# Mutating an antibody Fv against an Actinomycetes protein

The target is an unannotated protein from an Actinomycetes bacterium, possibly just one domain of it: MGHMSDTTIAAAKYVSLVTFRRSGEPVASPVWIAPLADGRAGFTTNADSGKVKRIRNNPAVELRPCNVRGAVDDNAPTVAATATVVTGSLHDTVHTAIHNKYGVMVTLIGIGDAFRKLSGKRQTPTAIVLSFAESRTGPSK

The starting Fv, numbered sequentially along each chain: VH: QVQLQQSGAELVRPGTSVKVSCKASGYTFTNNNIEWIKQRPGQGLEWIGVIYPNSGLTNYNEKFRVKATLTADKSSSTAYMQLSSLTSDDSAVYFCARGPAEYWGQGTLVTVSA VL: DIVMTQAAPSVPVTPGESVSISCRSSKSLLLLGRYYALFWFLQRPGQSPQVLIYRASDRLSGVPDRFSGSGSGTAFTLRISRVEAEDVGVYYCMQDLEYPDTFGSGTRLEIK

The two are predicted to dock like this:
Amino acid sequence: MGHMSDTTIAAAKYVSLVTFRRSGEPVASPVWIAPLADGRAGFTTNADSGKVKRIRNNPAVELRPCNVRGAVDDNAPTVAATATVVTGSLHDTVHTAIHNKYGVMVTLIGIGDAFRKLSGKRQTPTAIVLSFAESRTGPSK
Amino acid sequence: QVQLQQSGAELVRPGTSVKVSCKASGYTFTNNNIEWIKQRPGQGLEWIGVIYPNSGLTNYNEKFRVKATLTADKSSSTAYMQLSSLTSDDSAVYFCARGPAEYWGQGTLVTVSA
Amino acid sequence: DIVMTQAAPSVPVTPGESVSISCRSSKSLLLLGRYYALFWFLQRPGQSPQVLIYRASDRLSGVPDRFSGSGSGTAFTLRISRVEAEDVGVYYCMQDLEYPDTFGSGTRLEIK
Repeated sequence: MGHMSDTTIAAAKYVSLVTFRRSGEPVASPVWIAPLADGRAGFTTNADSGKVKRIRNNPAVELRPCNVRGAVDDNAPTVAATATVVTGSLHDTVHTAIHNKYGVMVTLIGIGDAFRKLSGKRQTPTAIVLSFAESRTGPSK
Repeated sequence: QVQLQQSGAELVRPGTSVKVSCKASGYTFTNNNIEWIKQRPGQGLEWIGVIYPNSGLTNYNEKFRVKATLTADKSSSTAYMQLSSLTSDDSAVYFCARGPAEYWGQGTLVTVSA
Repeated sequence: DIVMTQAAPSVPVTPGESVSISCRSSKSLLLLGRYYALFWFLQRPGQSPQVLIYRASDRLSGVPDRFSGSGSGTAFTLRISRVEAEDVGVYYCMQDLEYPDTFGSGTRLEIK
């Protein structure tokens, strides 16, 4: 018997990532997401993005499936996760997982950061690993 | 070199099920998604869904969510698609592809005949 | 679901001439403000589809430069210059912006 875990969010094309300001104010942005072999998920983003800063301050995040512009269906599930900024081999693993999922459409920065003005150098990509608590069972599909 | 080798043609009766296999070689199977596509004569291509072999996660075209079940076996580097409650509308060539649609299997003809 | 429309079911061509194949989407395929999530495939007789063009205009490695893609928003064109006999087959556009991925109905390239 198999049941959906919180990791089923990683099968969505896009997810709305909610990170939190120190005030508790939520900030939502769409990201690409890829499943990892160990049951976690990952995404890549600009190292200087506001979401990275908020994750370093508060690693508790929420995920909902969304469209490319971040719009979330009324009935979309909300998945809680812990976000960790990663380096080294795990960064490379996340980057590879994103490239394998999205293929030639991939960027180094992620969809939420696409419109940064070219002002000289472009940002160093970074990777975020999303860890899920053991979840109650959800829909199997 | 990347190859996706599909199982042979199937002739099956209405109301039964069929399972098509897609064996991957030339790359690490768990590193990429496997997509399934239906092609009926004269009706073009329809995306059925995707499986992520590293996790077993799937995402389906809602049209096929009840009809098709996608699975993967890491130990044999093989993805599977099961089609249930077969009707003549299910008669088609079915392709697996390493996504997004870069490498395609040779196709499997499924014929549903009374 | 995003609907992809290829209005011409076939186009005839004389070898050596050029041809254009059109595709329209029911919504903009713009991704990241810079790319269009639009693929072109060729399916030769008896073969599986193969990718020719991605991001509406980028040729996959190994695809001859006589294949070119253009377009923006909801309207896209594949141009084939100096058509050769090996170009015979059915050409499909596909969007990869949102699941489910969806294909146009195909345009058959036929030698006159």

All structures and binding effects here are computed predictions, not measurements.

## Round 1: heavy G99Q and P100N

With heavy G99Q and P100N, predicted binding improves. In CDR-H3, G99 only grazes target N100, whereas glutamine rests against it and hydrogen-bonds to target H99. P100 lies against target Y102 and G103, and its replacement hydrogen-bonds to the Y102 backbone. Nearby heavy E102 gains a bond to the target V104 backbone, while heavy N54 loses one to target P35.

Amides seem to suit these exposed polar groups, though neither mutation can be credited alone. This variant becomes the template, the best design so far and the base for further mutations.

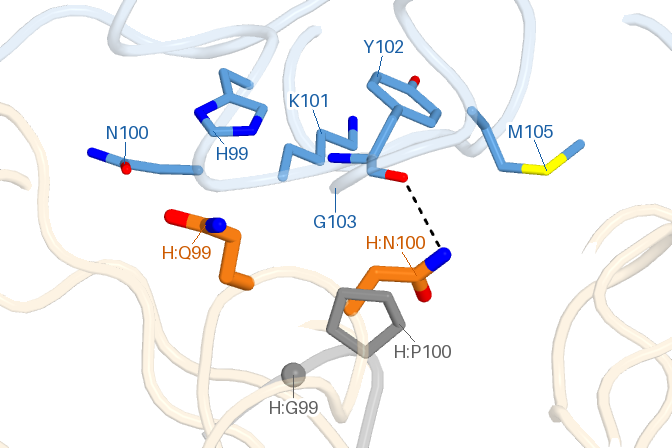
Heavy G99Q and P100N beside target H99, N100, Y102 and G103, with old side chains gray, new ones orange and target residues blue. The close-ups each come from a single predicted structure, whose polar contacts are dashed; the text goes by what most predictions agree on, which may be fewer bonds.

## Round 2: heavy N54D

Once heavy N54D is introduced, the modelled interaction weakens. Both side chains touch target A37 from CDR-H2, so the contacts don't explain the drop. A charge may be costly beside a nonpolar alanine. The template keeps N54.

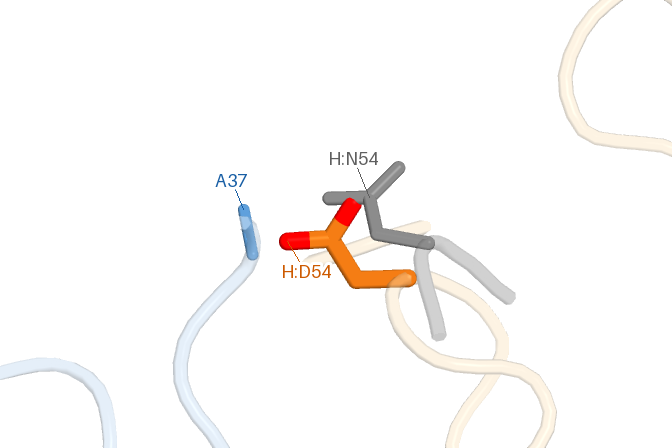
Heavy N54D next to target A37.

## Round 3: heavy Y52V and L57Y

For the heavy Y52V and L57Y variant, predicted binding deteriorates sharply. In the template, Y52 covers target A11, P35 and K101, and L57 meets T7, T8 and P35. The variant cannot be placed reliably on the target. Shrinking one residue while enlarging its neighbour may spoil the fit, and both mutations are dropped.

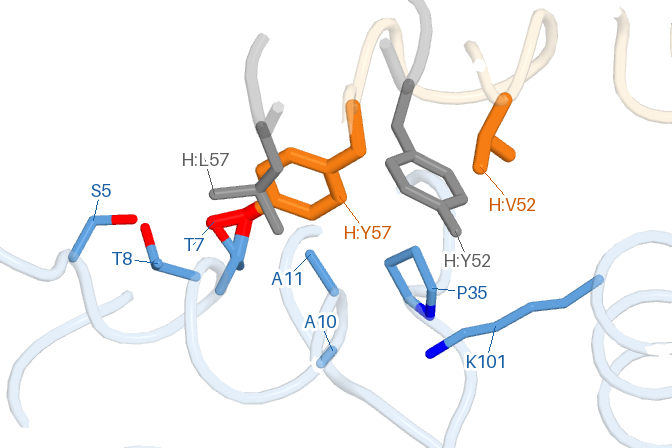
Heavy Y52V and L57Y among target T7, T8, A11, P35 and K101.

## Round 4: light D96N

The light D96N variant is predicted to bind less tightly than the template. D96, in CDR-L3, forms a salt bridge and a backbone hydrogen bond with target K13. Asparagine keeps only the backbone bond, and CDR-H3 contacts with target Y102 through V104 also fall away. It may be giving up the charge without offering anything in exchange. D96 stays.

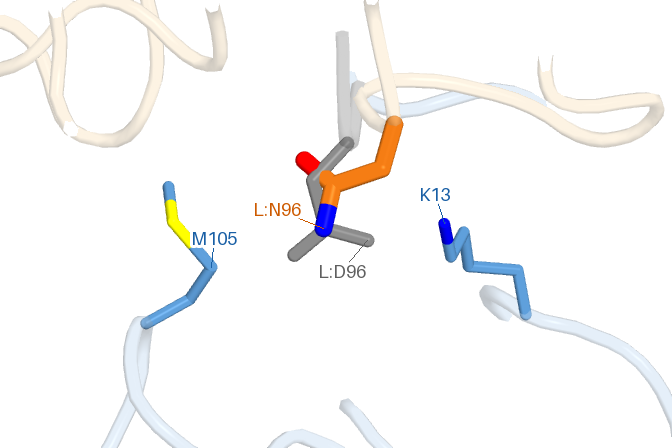
Light D96N near target K13 and M105.

## Round 5: light L97W

Predicted binding with light L97W worsens greatly. L97, also in CDR-L3, nestles against target V68 while its backbone hydrogen-bonds to target Y14. With tryptophan, no dependable complex emerges, perhaps because the ring is too large for this spot. Leucine remains.

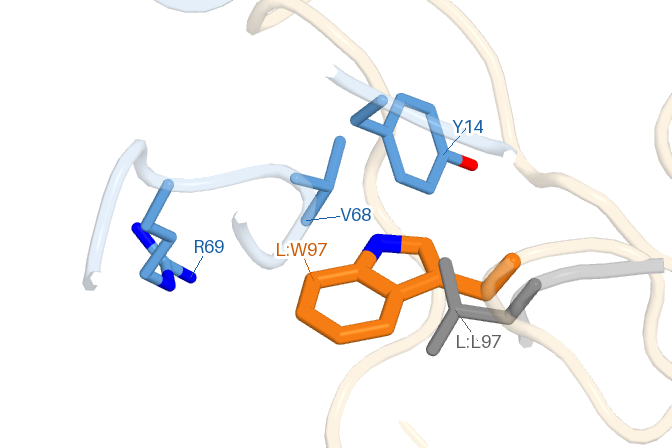
Light L97W beside target Y14, V68 and R69.

## Round 6: heavy N33W

Once heavy N33W is introduced, the computed interaction strengthens. The CDR-H1 asparagine hardly reaches target N100 and K101, but tryptophan spreads across target A11, P35 and K101. It takes over A11 and K101 from heavy Y52, and heavy L57 gains contact with target A10 and A11.

The broad ring probably fills underused space, where alanine, proline and the carbon stem of lysine offer a nonpolar surface. W33 joins the template.

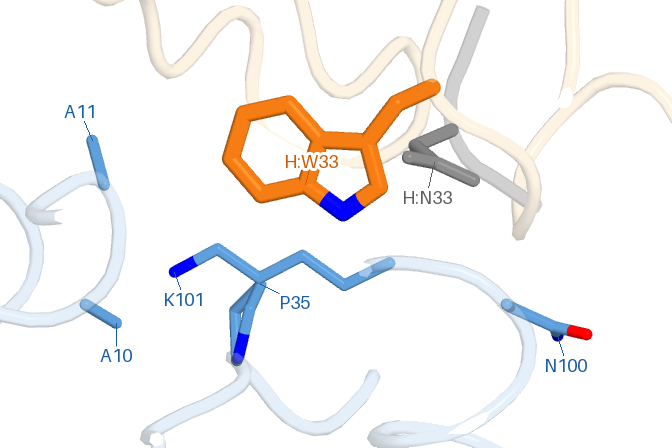
Heavy N33W against target A11, P35 and K101.

## Round 7: heavy L57P

For the heavy L57P variant, binding is expected to deteriorate. Leucine now spans target T7, T8, A10 and A11 on a helix, plus P35 on a strand. Proline merely brushes T8 and A11, so lost coverage is a likely cause. Light R34 also ends up near the like-charged target R116. The template is unchanged.

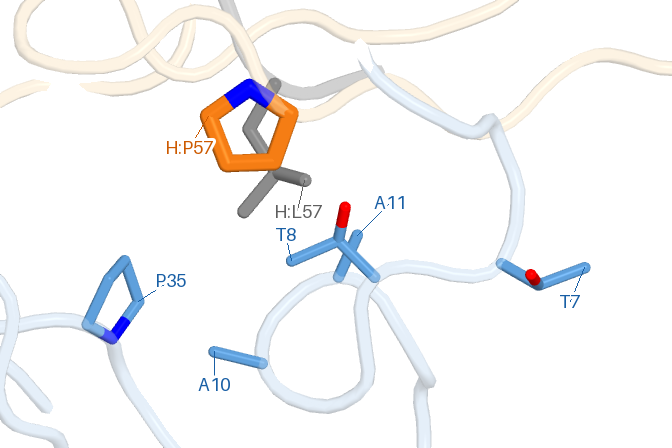
Heavy L57P facing target T7, T8, A10, A11 and P35.

## Round 8: heavy L57D and N100S

The variant with heavy L57D and N100S is predicted to bind far less tightly than the template. Aspartate retains only target T8 from leucine's broad footprint. At heavy position 100, both asparagine and serine make just glancing contact around target Y102 and G103. The contacts point toward position 57, but the two effects can't be separated. Neither mutation is kept.

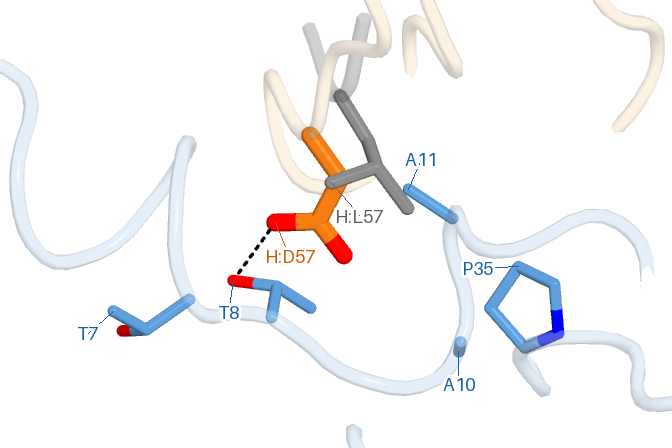
Heavy L57D near target T7, T8, A10, A11 and P35.

## Round 9: heavy Y52R and light S28E

With heavy Y52R and light S28E, predicted binding worsens dramatically. In the template, Y52 leans on target P35, while S28 in CDR-L1 skims target R69. The variant has no trustworthy placement. A charged arginine could be a poor substitute for a ring against proline, though this pair alone can't show that. Both are discarded.

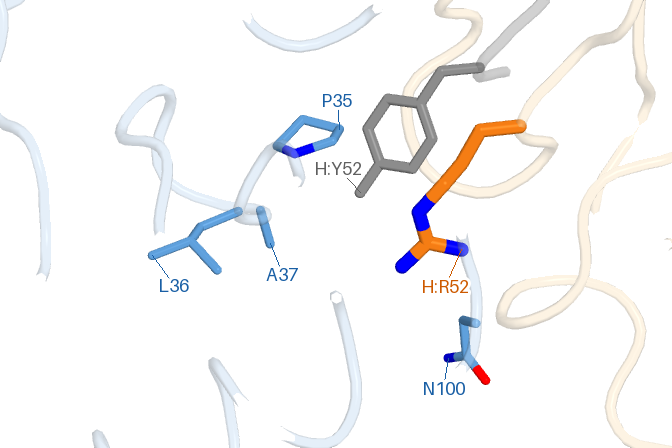
Heavy Y52R near target P35, L36, A37 and N100.

## Round 10: heavy N100Y and light S28P

Once heavy N100Y and light S28P are introduced, the modelled interaction weakens severely. Both original residues touch the target only lightly, and neither replacement holds a lasting contact. The Fv shifts position, parting heavy N32 from target N100 and heavy L57 from target T7. Tyrosine's bulk or proline's rigidity might reshape a loop. The template stands.

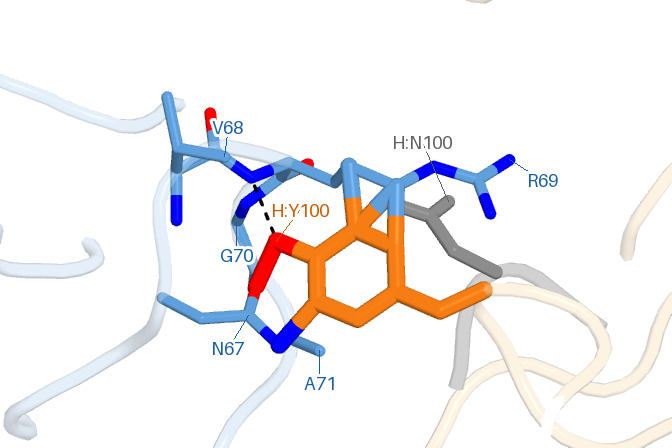
Heavy N100Y with target N67, V68 and R69, with the old binder laid onto the new pose.

## Round 11: light S28E

For the light S28E variant, predicted binding persists essentially unchanged. Like serine, glutamate only grazes target R69, and no salt bridge forms. Since S28E is tolerated alone, heavy Y52R is the likelier cause of the loss in round 9. The template retains S28.

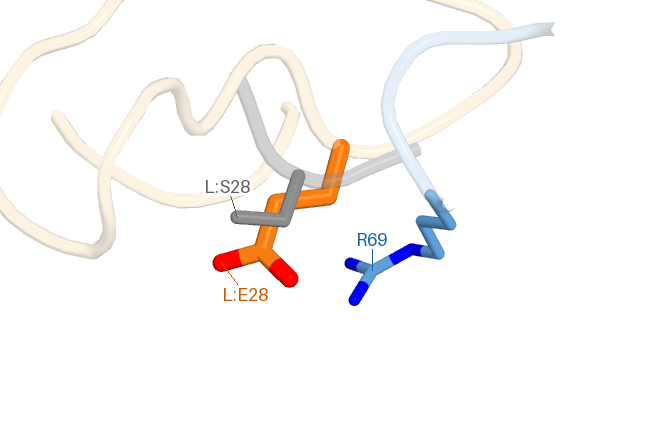
Light S28E beside target R69.

## Round 12: heavy N59H and light R55K

The variant with heavy N59H and light R55K is expected to bind much less tightly than the template. N59 hydrogen-bonds to the target A11 backbone, and R55 in CDR-L2 lies along target M105. The prediction settles on no reliable complex. Both swaps look mild, but each alters reach and hydrogen-bond geometry, and either could be responsible. Neither carries forward.

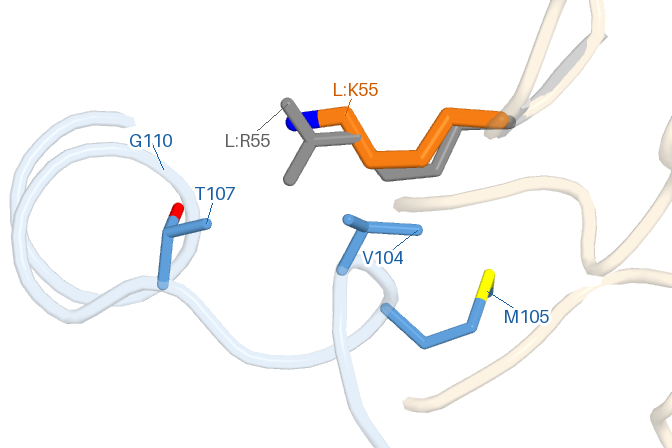
Light R55K near target V104, M105 and T107, with the variant laid onto the earlier design's pose.

## Round 13: light L31Q and Y54R

Predicted binding with light L31Q and Y54R falls steeply. L31 in CDR-L1 sits against target Y14 and W32, and the framework residue Y54 covers target V104. The variant's position on the target is uncertain, so its contacts can't be read. Arginine may be ill suited to covering valine, but the glutamine could also contribute. Both are left behind.

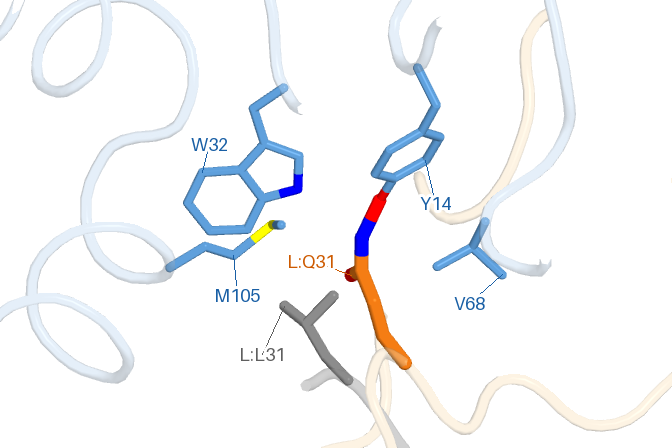
Light L31Q among target Y14, W32, V68 and M105.

## Round 14: light Y35W

Once light Y35W is introduced, the computed interaction stays about the same. The CDR-L1 tyrosine has no consistent partner, while tryptophan reaches target I109. Touching more nonpolar surface is apparently not enough here, and Y35 stays.

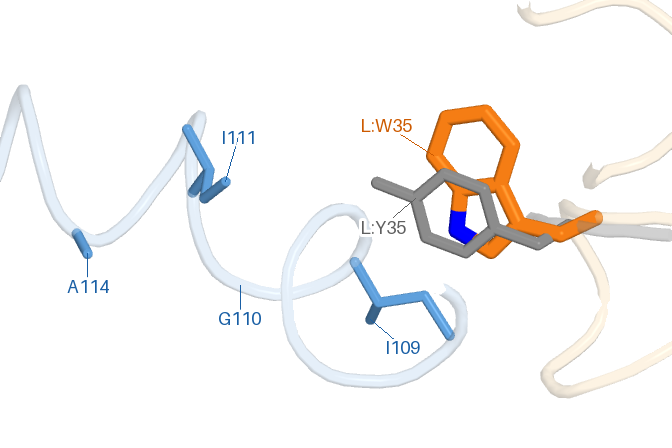
Light Y35W near target I109, G110 and I111.

## Round 15: heavy L57D and light R55L

For the variant with heavy L57D and light R55L, predicted binding deteriorates. Aspartate again forfeits most of leucine's footprint, this time keeping only target T7. Light L55 maintains arginine's contact with target M105 and adds L108 and I109, although light F39 loses target V104. Any benefit from the new leucine is seemingly outweighed, and the template takes neither mutation.

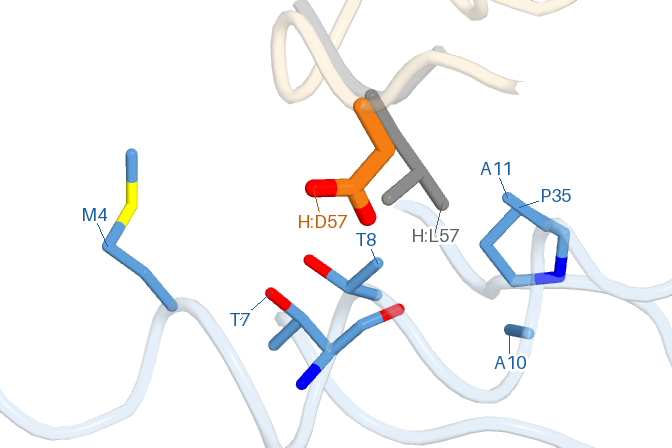
Heavy L57D beside target T7, T8, A10, A11 and P35.

## Round 16: light D101T

The light D101T variant is predicted to bind about as tightly as the template. Threonine gives up this CDR-L3 position's salt bridge to target K13 and finds no stable contact of its own. That bridge appears dispensable, perhaps because light D96 still pairs with the lysine. D101 is retained.

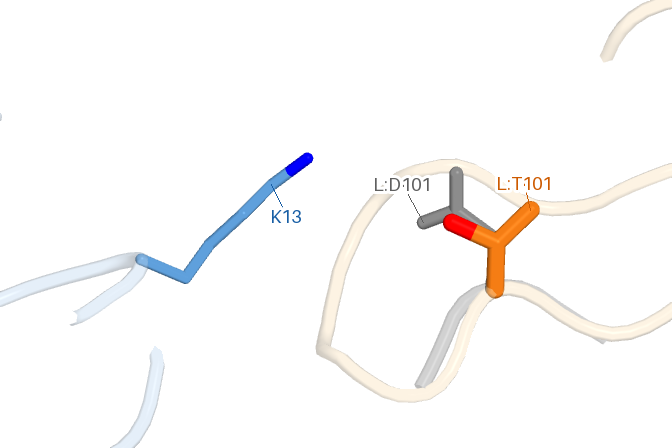
Light D101T next to target K13.

## Round 17: light L31D and D96L

With light L31D and D96L, predicted binding improves. D31 preserves leucine's contacts with target Y14 and W32, adds a hydrogen bond to Y14 and reaches target M105. L96 loses the salt bridge to target K13 but keeps the backbone bond and also meets M105. Neighbouring light L32 gains target Y14, P30 and V31, while light F39 lets go of M105.

Unlike the asparagine of round 4, leucine offers nonpolar contact in place of the charge, which may explain the different result. Still, the gain belongs to the pair, and both enter the template.

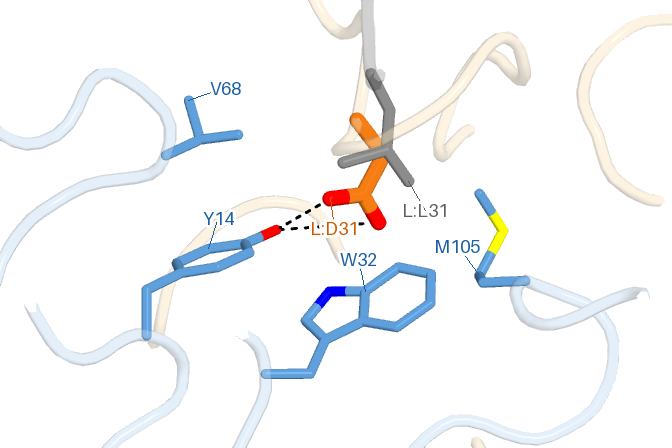
Light L31D with target Y14, W32, V68 and M105.

## What this target wants from a binder

The best design combines heavy N33W, G99Q and P100N with light L31D and D96L, and is predicted to bind far better than the starting Fv.

Its sequence is: VH: QVQLQQSGAELVRPGTSVKVSCKASGYTFTNNWIEWIKQRPGQGLEWIGVIYPNSGLTNYNEKFRVKATLTADKSSSTAYMQLSSLTSDDSAVYFCARQNAEYWGQGTLVTVSA VL: DIVMTQAAPSVPVTPGESVSISCRSSKSLLDLGRYYALFWFLQRPGQSPQVLIYRASDRLSGVPDRFSGSGSGTAFTLRISRVEAEDVGVYYCMQLLEYPDTFGSGTRLEIK

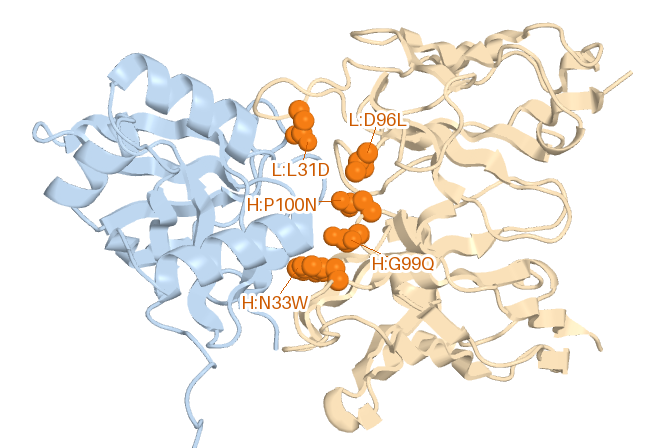
The whole final complex, with the target pale blue, the binder pale orange and side chains that differ from the start as orange spheres.

On the heavy chain, the predictions favor broad nonpolar coverage of the target's T7 to A11 helix, P35 and K101. That means tryptophan at 33, tyrosine at 52 and leucine at 57. Neutral amides suit the surrounding positions: N54 meets target A37, while N31, N59 and N100 hydrogen-bond to target N100, A11 and Y102, respectively. Heavy N100 is favored together with Q99.

On the light chain, they favor aspartate at 31 to hydrogen-bond with target Y14, paired with leucine at 96 against target M105. Leucines at 32 and 97 cover the surface around target Y14, W32 and V68, while F39, Y54 and R55 enclose V104 and M105. Backbone bonds from positions 96 and 97 hold target K13 and Y14, and a salt bridge to K13 appears optional.

The predictions argue against aspartate at heavy 54, proline at heavy 57, asparagine at light 96 and tryptophan at light 97. Aspartate at heavy 57 and replacements for heavy Y52 also fare poorly, though only tested in combination. Light S28E, Y35W and D101T make little predicted difference.